# Reading a minibinder interface on a glyoxalase

Our target is a glyoxalase from Actinomycetes, possibly a single domain of it: MSLHFEVVITCFLRDDTPDTVLNAVRWHLGLIADRPAGLDADEHMCPMLLPDPDSRLPGGDVASLRRQSRDRAAGAEFGWGLLSRNYWLDDEMGELATILDLLAPHVEEPGYGGFFREEFDGKPTVLTFRNGTRGATN

Our starting binder has 80 residues: SNMDLKDPEDLKVLADSTVRDARFKFQEHEQAAKEAARVELAILEEIKAEGIESGDFNEVHIAILDEAIEKMRELLEEHA

Predicted complex (target, then binder):
């Protein structure tokens, strides 16, 4: 019997986020096929944010990165809106920190970054971004 | 944690960004966004309840959370 988690990652990356970082995110989401040059293959062994067609999450998995306008109070007019929703096995949860560390230096606004919880009834752990770092709170 | 929810400024940042995220999700994937937003509403409600129970939250904290909770409920009802 396999234990699964709902994993939601969301943020706005700065408009000037380096292409190397944006392409690493695109590769993890399955939007490009090849691991980008310069991305450490030992840390980033496989795309971790691919939508799973066999996901049991109601509404399914999500993989989205697109340039979007933001609330005018937030600073720059545009940013990169990231949304992923994934159905991970327990043994895949070790990769979460790697993904968040890729994003955190480039997140434009501090605050909410998503959550993870054990398949359907688990109390969510809230993910946060601030000052170029990731955090978590229950 | 890199945010201190007892600090009203940090709490407001978390609450407002949760609502902003929910609006973004509905632009992309309505059904998946609805399911995730239900969890996010529950997160805000639990933060409020825990802060009240512990005595850590005053009327400023509660007002911040109540505003965000109302916005989340309206968003979910709009897409019901």
């Amino acid at each position: 019997m396999s234990l699964h988690f709902e994993v939601v990652i969301t943020c706005f990356l700065r408009d000037d986020t380096p292409d190397t970082v944006l392409n690493a995110v695109r590769w993890h989401l399955g939007l490009i096929a090849d691991r980008p040059a310069g991305l450490d293959a030992d840390e980033h062994m496989c795309p971790m944010l691919l939508p799973d067609p066999d996901s049991r999450l109601p509404g399914g998995d999500v993989a989205s990165l697109r340039r979007q306008s933001r609330d005018r109070a937030a600073g720059a007019e545009f940013g990169w809106g990231l949304l992923s929703r994934n159905y991970w096995l327990d043994d895949e949860m070790g990769e979460l920190a790697t993904i968040l560390d890729l994003l955190a230096p480039h997140v434009e606004e501090p605050g909410y970054g998503g959550f993870f919880r054990e398949e359907f009834d688990g109390k969510p752990t809230v993910l946060t971004f601030r000052n170029g770092t990731r955090g978590a709170t229950n | 944690s890199n945010m201190d929810l007892k600090d009203p400024e940090d709490l407001k940042v978390l609450a407002d960004s949760t609502v902003r995220d929910a609006r973004f999700k509905f632009q992309e994937h309505e059904q998946a966004a609805k399911e995730a937003a239900r969890v996010e509403l529950a997160i805000l409600e639990e933060i409020k309840a825990e802060g009240i129970e512990s005595g850590d939250f005053n009327e400023v904290h509660i007002a911040i959370l109540d505003e965000a909770i109302e916005k989340m409920r309206e968003l979910l009802e709009e897409h019901a």

The site is a face of target strands and their adjoining loops. The binder's first helix runs past the target's Tyr112, Thr10 and Phe12, its second covers the target's Phe115 and Pro124, and its N-terminal loop lies beside the target's Thr128 and Arg130.

Every structure and every shift in binding here is computed, not measured. In each round we compare a variant with the best design so far, which we call the reference. Changes are always made in the binder.

## 1. Glutamate 35 to lysine

We begin by changing glutamate 35 to lysine, which is predicted to be damaging. Glu35, in the second helix, rests against the target's Pro58. With lysine, the binder cannot be placed reliably, so we have no new contacts to read. One possibility is that the reversed charge is unwelcome near the target's Arg85. We keep glutamate.

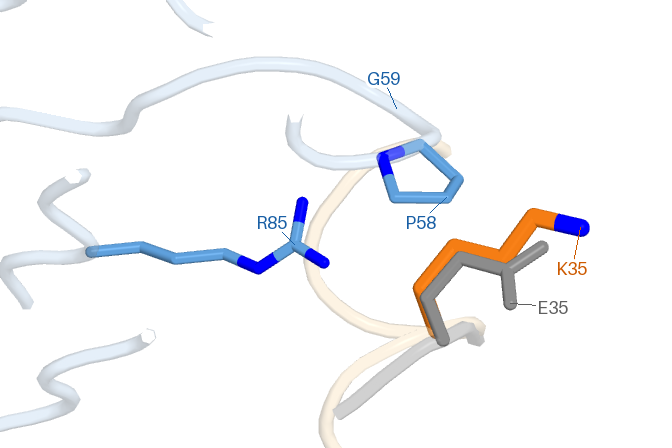
Glutamate 35 (gray) to lysine (orange), with the target's Pro58, Gly59 and Arg85 in blue. Here and below, any dashes link polar atoms that lie close in one sampled model; some don't hold up in repeat predictions, and the text doesn't count them.

## 2. Arginine 20 to glycine

Changing arginine 20 to glycine leaves predicted binding essentially unchanged. Arg20 reaches from the first helix to the target's Phe12, while glycine finds no lasting partner. The binder's Asn2 also loses some of its hold on the target's Thr128, Arg130 and Thr133. These contacts seem dispensable, but without a gain, the reference stands.

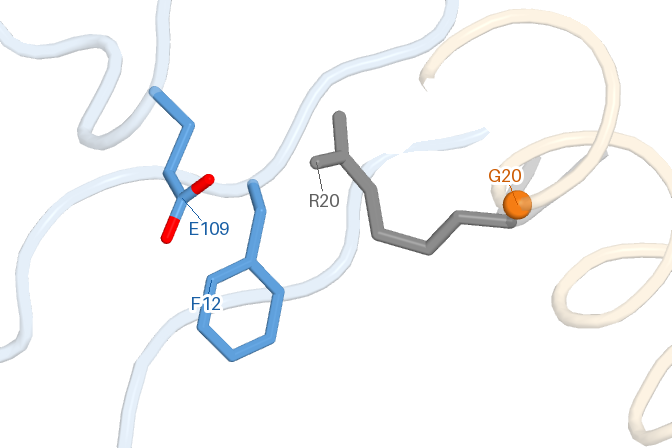
Arginine 20 to glycine, beside the target's Phe12 and Glu109.

## 3. Leucine 14 to arginine

Leucine 14 to arginine is expected to hurt badly. Leu14, in the first helix, lies against the target's Tyr112, and the variant yields no trustworthy arrangement of the complex. A likely reading is that a long, charged side chain is a poor substitute for nonpolar cover on an aromatic ring. Leucine stays.

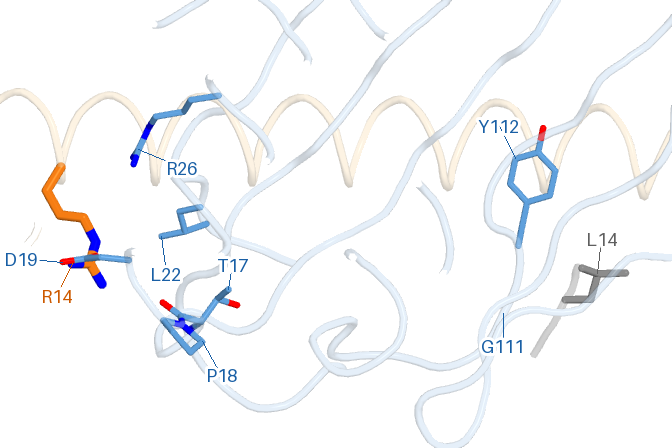
Leucine 14 to arginine, overlaid on the reference's pose, with target residues including Gly111 and Tyr112.

## 4. Threonine 18 to tyrosine

With threonine 18 to tyrosine, predicted binding is reduced. Thr18 sits one helical turn beyond Leu14 and also touches the target's Tyr112. The variant's placement is uncertain, so we can only infer that a large ring crowds a space suited to a small residue. We keep threonine.

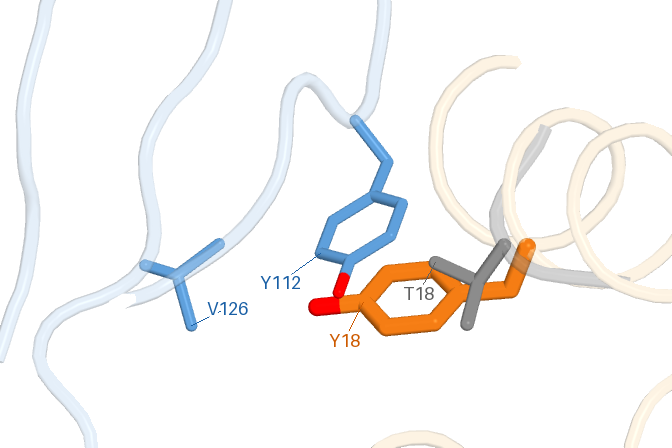
Threonine 18 to tyrosine, near the target's Tyr112 and Val126.

## 5. Methionine 3 to phenylalanine

Methionine 3 to phenylalanine is predicted to be tolerated, with no clear gain. From the N-terminal loop, Met3 contacts the target's Gly111 and Thr128. The ring keeps those partners and extends to Pro110 and Arg130. Broader contact does not translate into a better design here, so the reference stands.

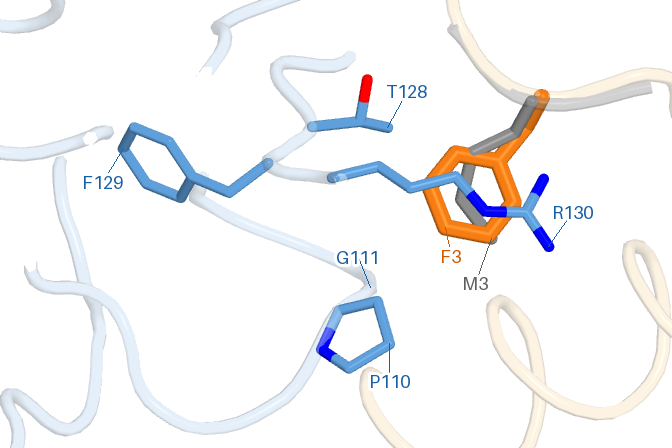
Methionine 3 to phenylalanine, among the target's Pro110, Gly111, Thr128 and Arg130.

## 6. Valine 13 to glutamine and arginine 20 to lysine

Together, valine 13 to glutamine and arginine 20 to lysine leave predicted binding about the same. Both are in the first helix. Gln13 leans on the target's Pro110 as valine does, and Lys20 trades contact with the target's Phe12 for a salt bridge to Glu109. The binder's Asn2 loses hydrogen bonds to the target's Thr128 and Thr133. These effects may be small or may cancel, and neither change is carried forward.

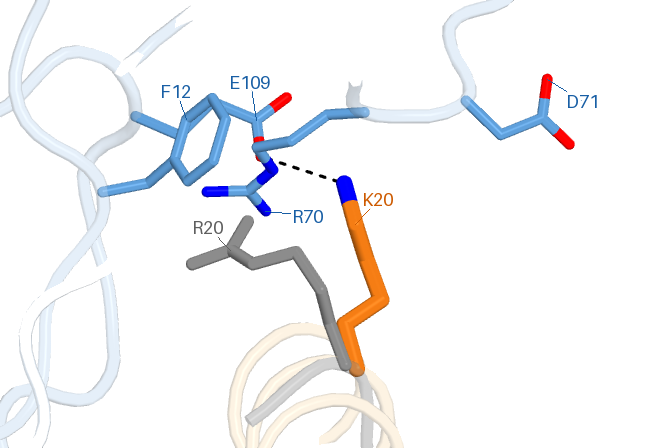
Arginine 20 to lysine, with the target's Phe12, Arg70, Asp71 and Glu109.

## 7. Aspartate 21 to asparagine

Aspartate 21 to asparagine is predicted to be strongly advantageous. Asp21, in the first helix, sits against the target's Thr10 and Tyr112. Asparagine preserves that fit and adds hydrogen bonds to Thr10 and the backbone of Tyr112.

Why should such similar shapes behave so differently? A charged carboxylate is costly to remove from water and only accepts hydrogen bonds, whereas a neutral amide can also donate them. That probably suits this spot better. The Asn21 variant becomes the reference.

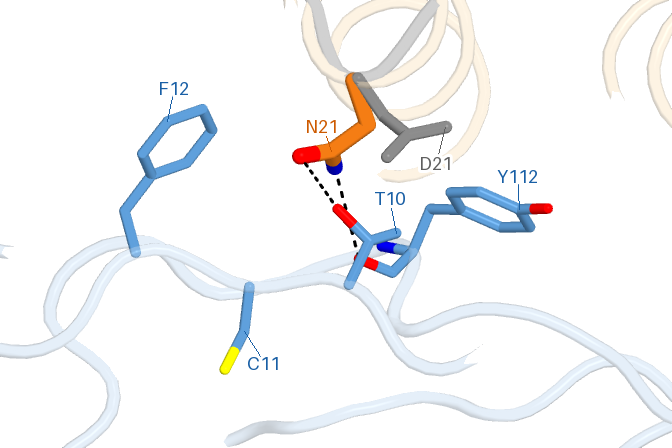
Aspartate 21 to asparagine, beside the target's Thr10, Cys11, Phe12 and Tyr112.

## 8. Asparagine 2 to aspartate

Asparagine 2 to aspartate is expected neither to help nor to hurt. In the N-terminal loop, Asn2 touches the target's Arg130 and hydrogen-bonds with it, Thr128 and Thr133. Aspartate retains only a backbone hydrogen bond with Arg130. Polar contacts near a chain end may be worth little, since water readily replaces them. We keep asparagine.

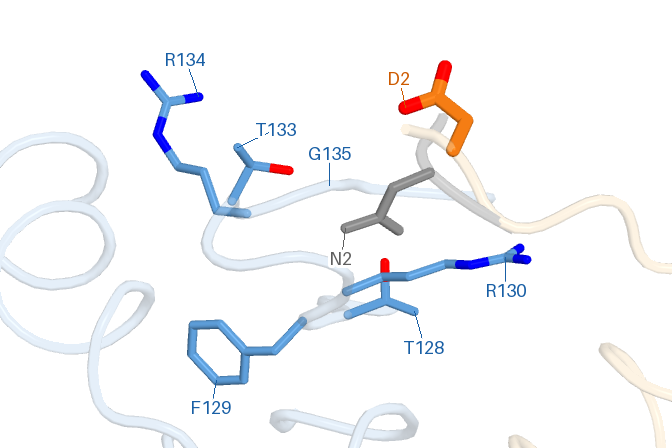
Asparagine 2 to aspartate, near the target's Thr128, Arg130 and Thr133.

## 9. Valine 39 to tryptophan

Predicted binding falls when we change valine 39 to tryptophan. Val39, in the second helix, nestles against the target's Phe115, Arg117 and Pro124. Tryptophan keeps these neighbors and adds Asp121, so the contacts alone do not explain the loss. Its bulk may strain the fit. Valine stays.

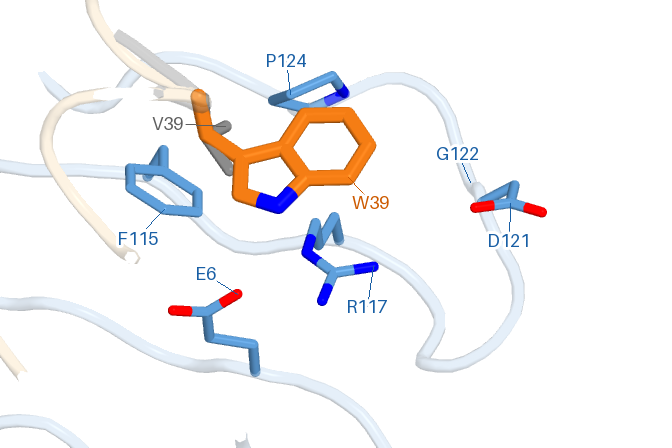
Valine 39 to tryptophan, among the target's Phe115, Arg117, Asp121 and Pro124.

## 10. Methionine 3 to phenylalanine

On the current reference, methionine 3 to phenylalanine greatly improves predicted binding. As in round 5, the ring adds the target's Pro110 and Arg130 to Gly111 and Thr128. The binder's Asn2 gives up a hydrogen bond to the target's Thr133.

The only sequence difference from round 5 is Asn21. Perhaps a better seated first helix lets the extra packing count, although the ring's contacts cannot explain the different outcomes. Phe3 joins the reference.

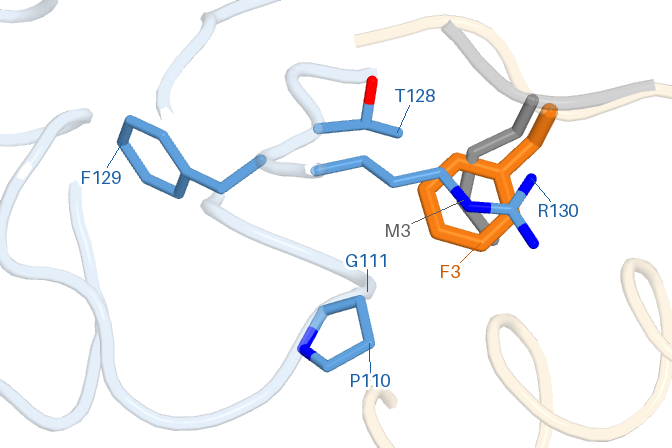
Methionine 3 to phenylalanine, with the target's Pro110, Gly111, Thr128 and Arg130.

## 11. Aspartate 10 to glutamine and alanine 36 to isoleucine

Aspartate 10 to glutamine, paired with alanine 36 to isoleucine, is expected to help. In the first helix, Asp10 forms a salt bridge with the target's Arg130, which Gln10 only grazes. In the second, Ala36 scarcely reaches the target's Phe115, whereas Ile36 settles onto Val8 and Arg85. The binder's Glu40 loses contact with the target's Phe115.

Added nonpolar packing may outweigh the lost salt bridge, but we cannot credit either change separately. Both are carried forward.

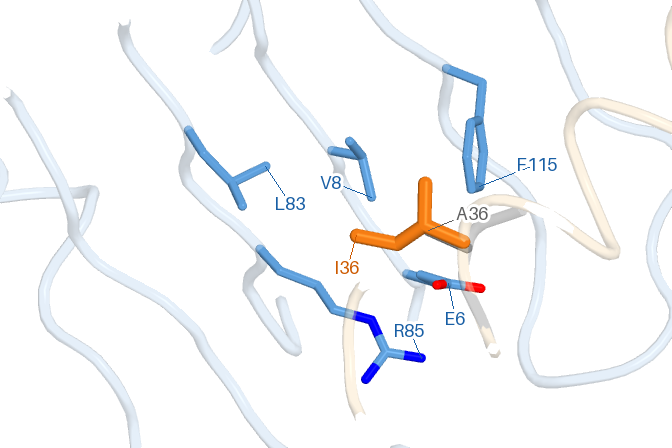
Alanine 36 to isoleucine, near the target's Val8, Arg85 and Phe115.

## 12. Phenylalanine 3 to methionine

Returning phenylalanine 3 to methionine leaves predicted binding roughly unchanged. Methionine holds the target's Gly111 and Thr128 but releases Pro110 and Arg130, and the binder's Ser17 comes away from the target's Gly111. The ring's value evidently depends on the rest of the design, in a way these contacts do not reveal. The reference retains Phe3.

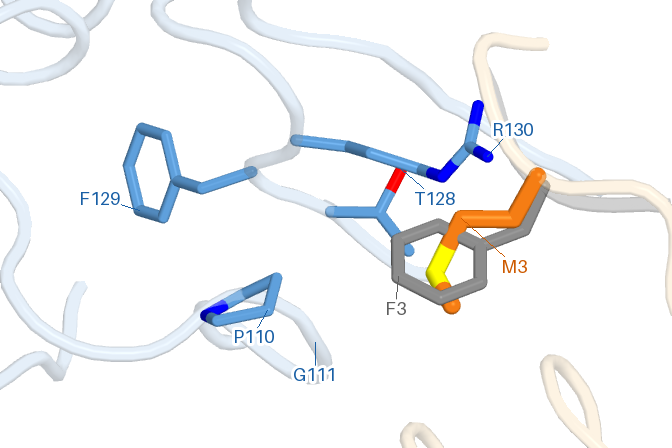
Phenylalanine 3 to methionine, beside the target's Pro110, Gly111, Thr128 and Arg130.

## 13. Asparagine 21 to aspartate and glutamate 50 to aspartate

The combination of asparagine 21 to aspartate and glutamate 50 to aspartate is predicted to be damaging. Yet the contacts hardly move. Asp21 still touches the target's Thr10 and Tyr112 and hydrogen-bonds to Thr10, just as Asn21 now does. Asp50, in the second helix, preserves the salt bridge to the target's Lys123. The binder's Val13 does lose the target's Pro110.

Given round 7, the restored charge at position 21 is our main suspect, though this pair cannot prove it. Neither change is kept.

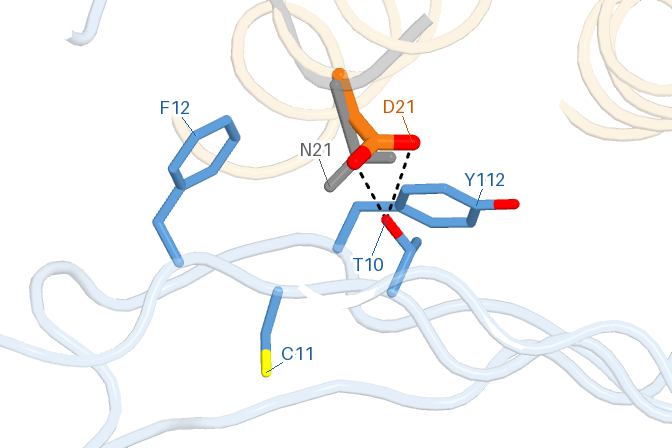
Asparagine 21 to aspartate, with the target's Thr10, Cys11, Phe12 and Tyr112.

## 14. Leucine 14 to phenylalanine

Leucine 14 to phenylalanine is predicted to be tolerated, without improvement. The ring maintains leucine's contact with the target's Tyr112 and reaches Val126 and Thr128, while the binder's Asn21 loses its packing against that tyrosine. Set beside round 3, this suggests that nonpolar character matters more here than exact shape. Leucine stays.

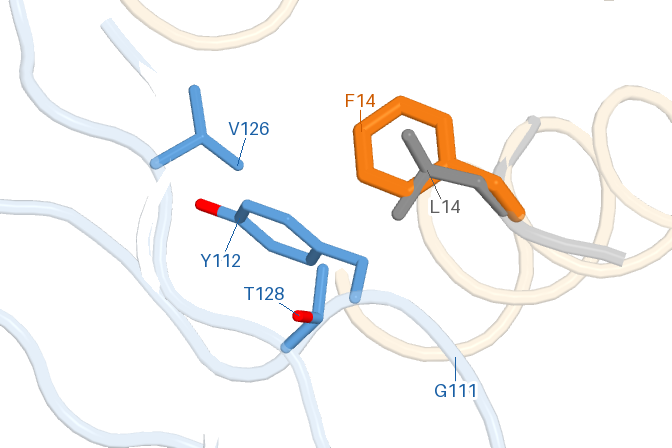
Leucine 14 to phenylalanine, among the target's Tyr112, Val126 and Thr128.

## 15. Glutamine 10 to leucine

Predicted binding holds steady with glutamine 10 to leucine. Leucine lies against the target's Arg130, which glutamine merely brushes, and the binder's Ser17 loses contact with the target's Gly111. Position 10 seems permissive, and we keep glutamine.

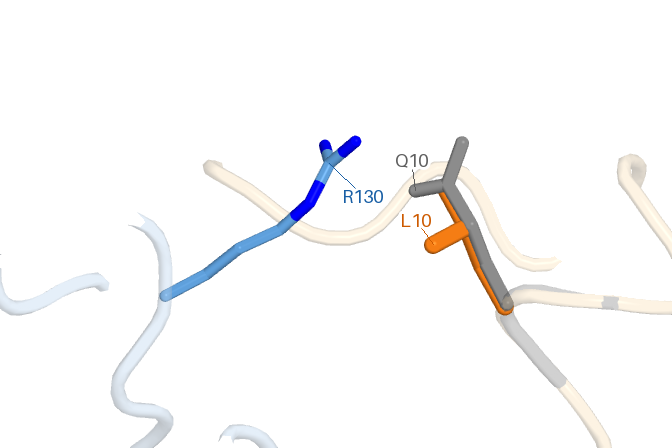
Glutamine 10 to leucine, beside the target's Arg130.

## 16. Glutamate 50 to glutamine

Glutamate 50 to glutamine is expected to make little difference. The salt bridge to the target's Lys123 gives way to a glancing contact. This charge pair probably contributes little, as often happens when water can reach both partners. The reference stands.

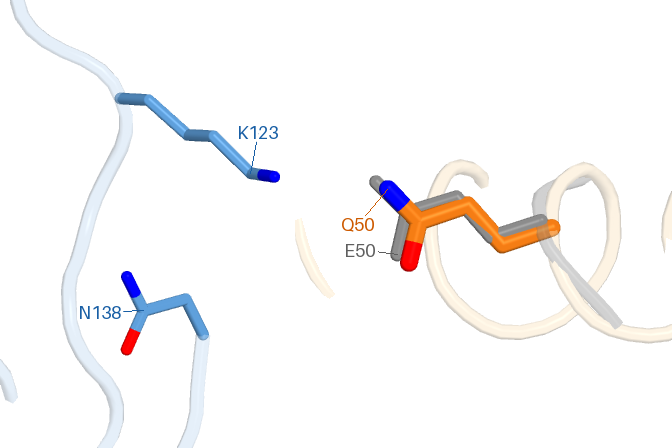
Glutamate 50 to glutamine, near the target's Lys123 and Asn138.

## 17. Serine 17 to leucine

Serine 17 to leucine sharply reduces predicted binding. Ser17, in the first helix, touches the target's Gly111 and hydrogen-bonds to the backbone of Tyr112. Leucine contacts both, along with the target's Phe12, but its side chain cannot make that bond.

The effects spread. The binder's Leu14 and Asn21 lose their packing against the target's Tyr112, while Lys25 and Ile36 pick up the target's Thr10 and Phe115, respectively. Leucine probably leaves a backbone group unsatisfied and nudges the helix out of place. We keep serine.

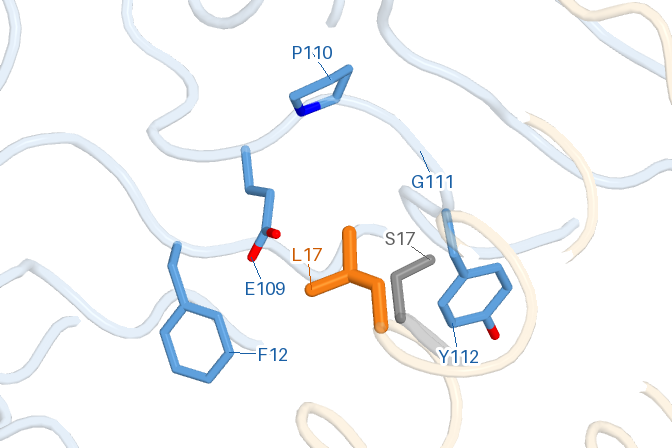
Serine 17 to leucine, with the target's Phe12, Gly111 and Tyr112.

## The resulting design and what this target wants

Our best design overall is this one: SNFDLKDPEQLKVLADSTVRNARFKFQEHEQAAKEIARVELAILEEIKAEGIESGDFNEVHIAILDEAIEKMRELLEEHA

It carries Phe3, Gln10, Asn21 and Ile36. Its predicted binding is much improved over the start, and its interface is modelled with confidence.

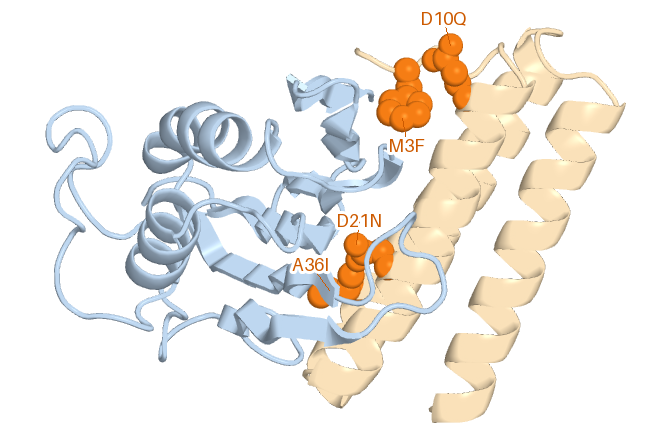
The final complex, with the target in pale blue, the binder in pale orange and the side chains that differ from the start as orange spheres.

Above all, the predictions favor a close fit of the binder's first helix around the target's Tyr112 and Thr10. That means a nonpolar side chain at 14, a small hydrogen-bonding serine at 17, a compact threonine at 18 and a neutral amide at 21. Farther along, the binder's Phe24 meets the target's Phe12, and its Glu28 pairs with the target's Arg66, though no round tests them.

In the second helix, the predictions favor a modest nonpolar residue at 39, against the target's Phe115, and isoleucine at 36, at least alongside glutamine at 10. In the loop, phenylalanine at 3 is expected to help greatly in one setting and to match methionine in others. Positions 2, 13, 20 and 50 appear more forgiving.

What should we avoid? The predictions argue against arginine at 14, aspartate at 21 and lysine at 35, and against bulky replacements at 17, 18 and 39, even where a larger side chain touches more of the target.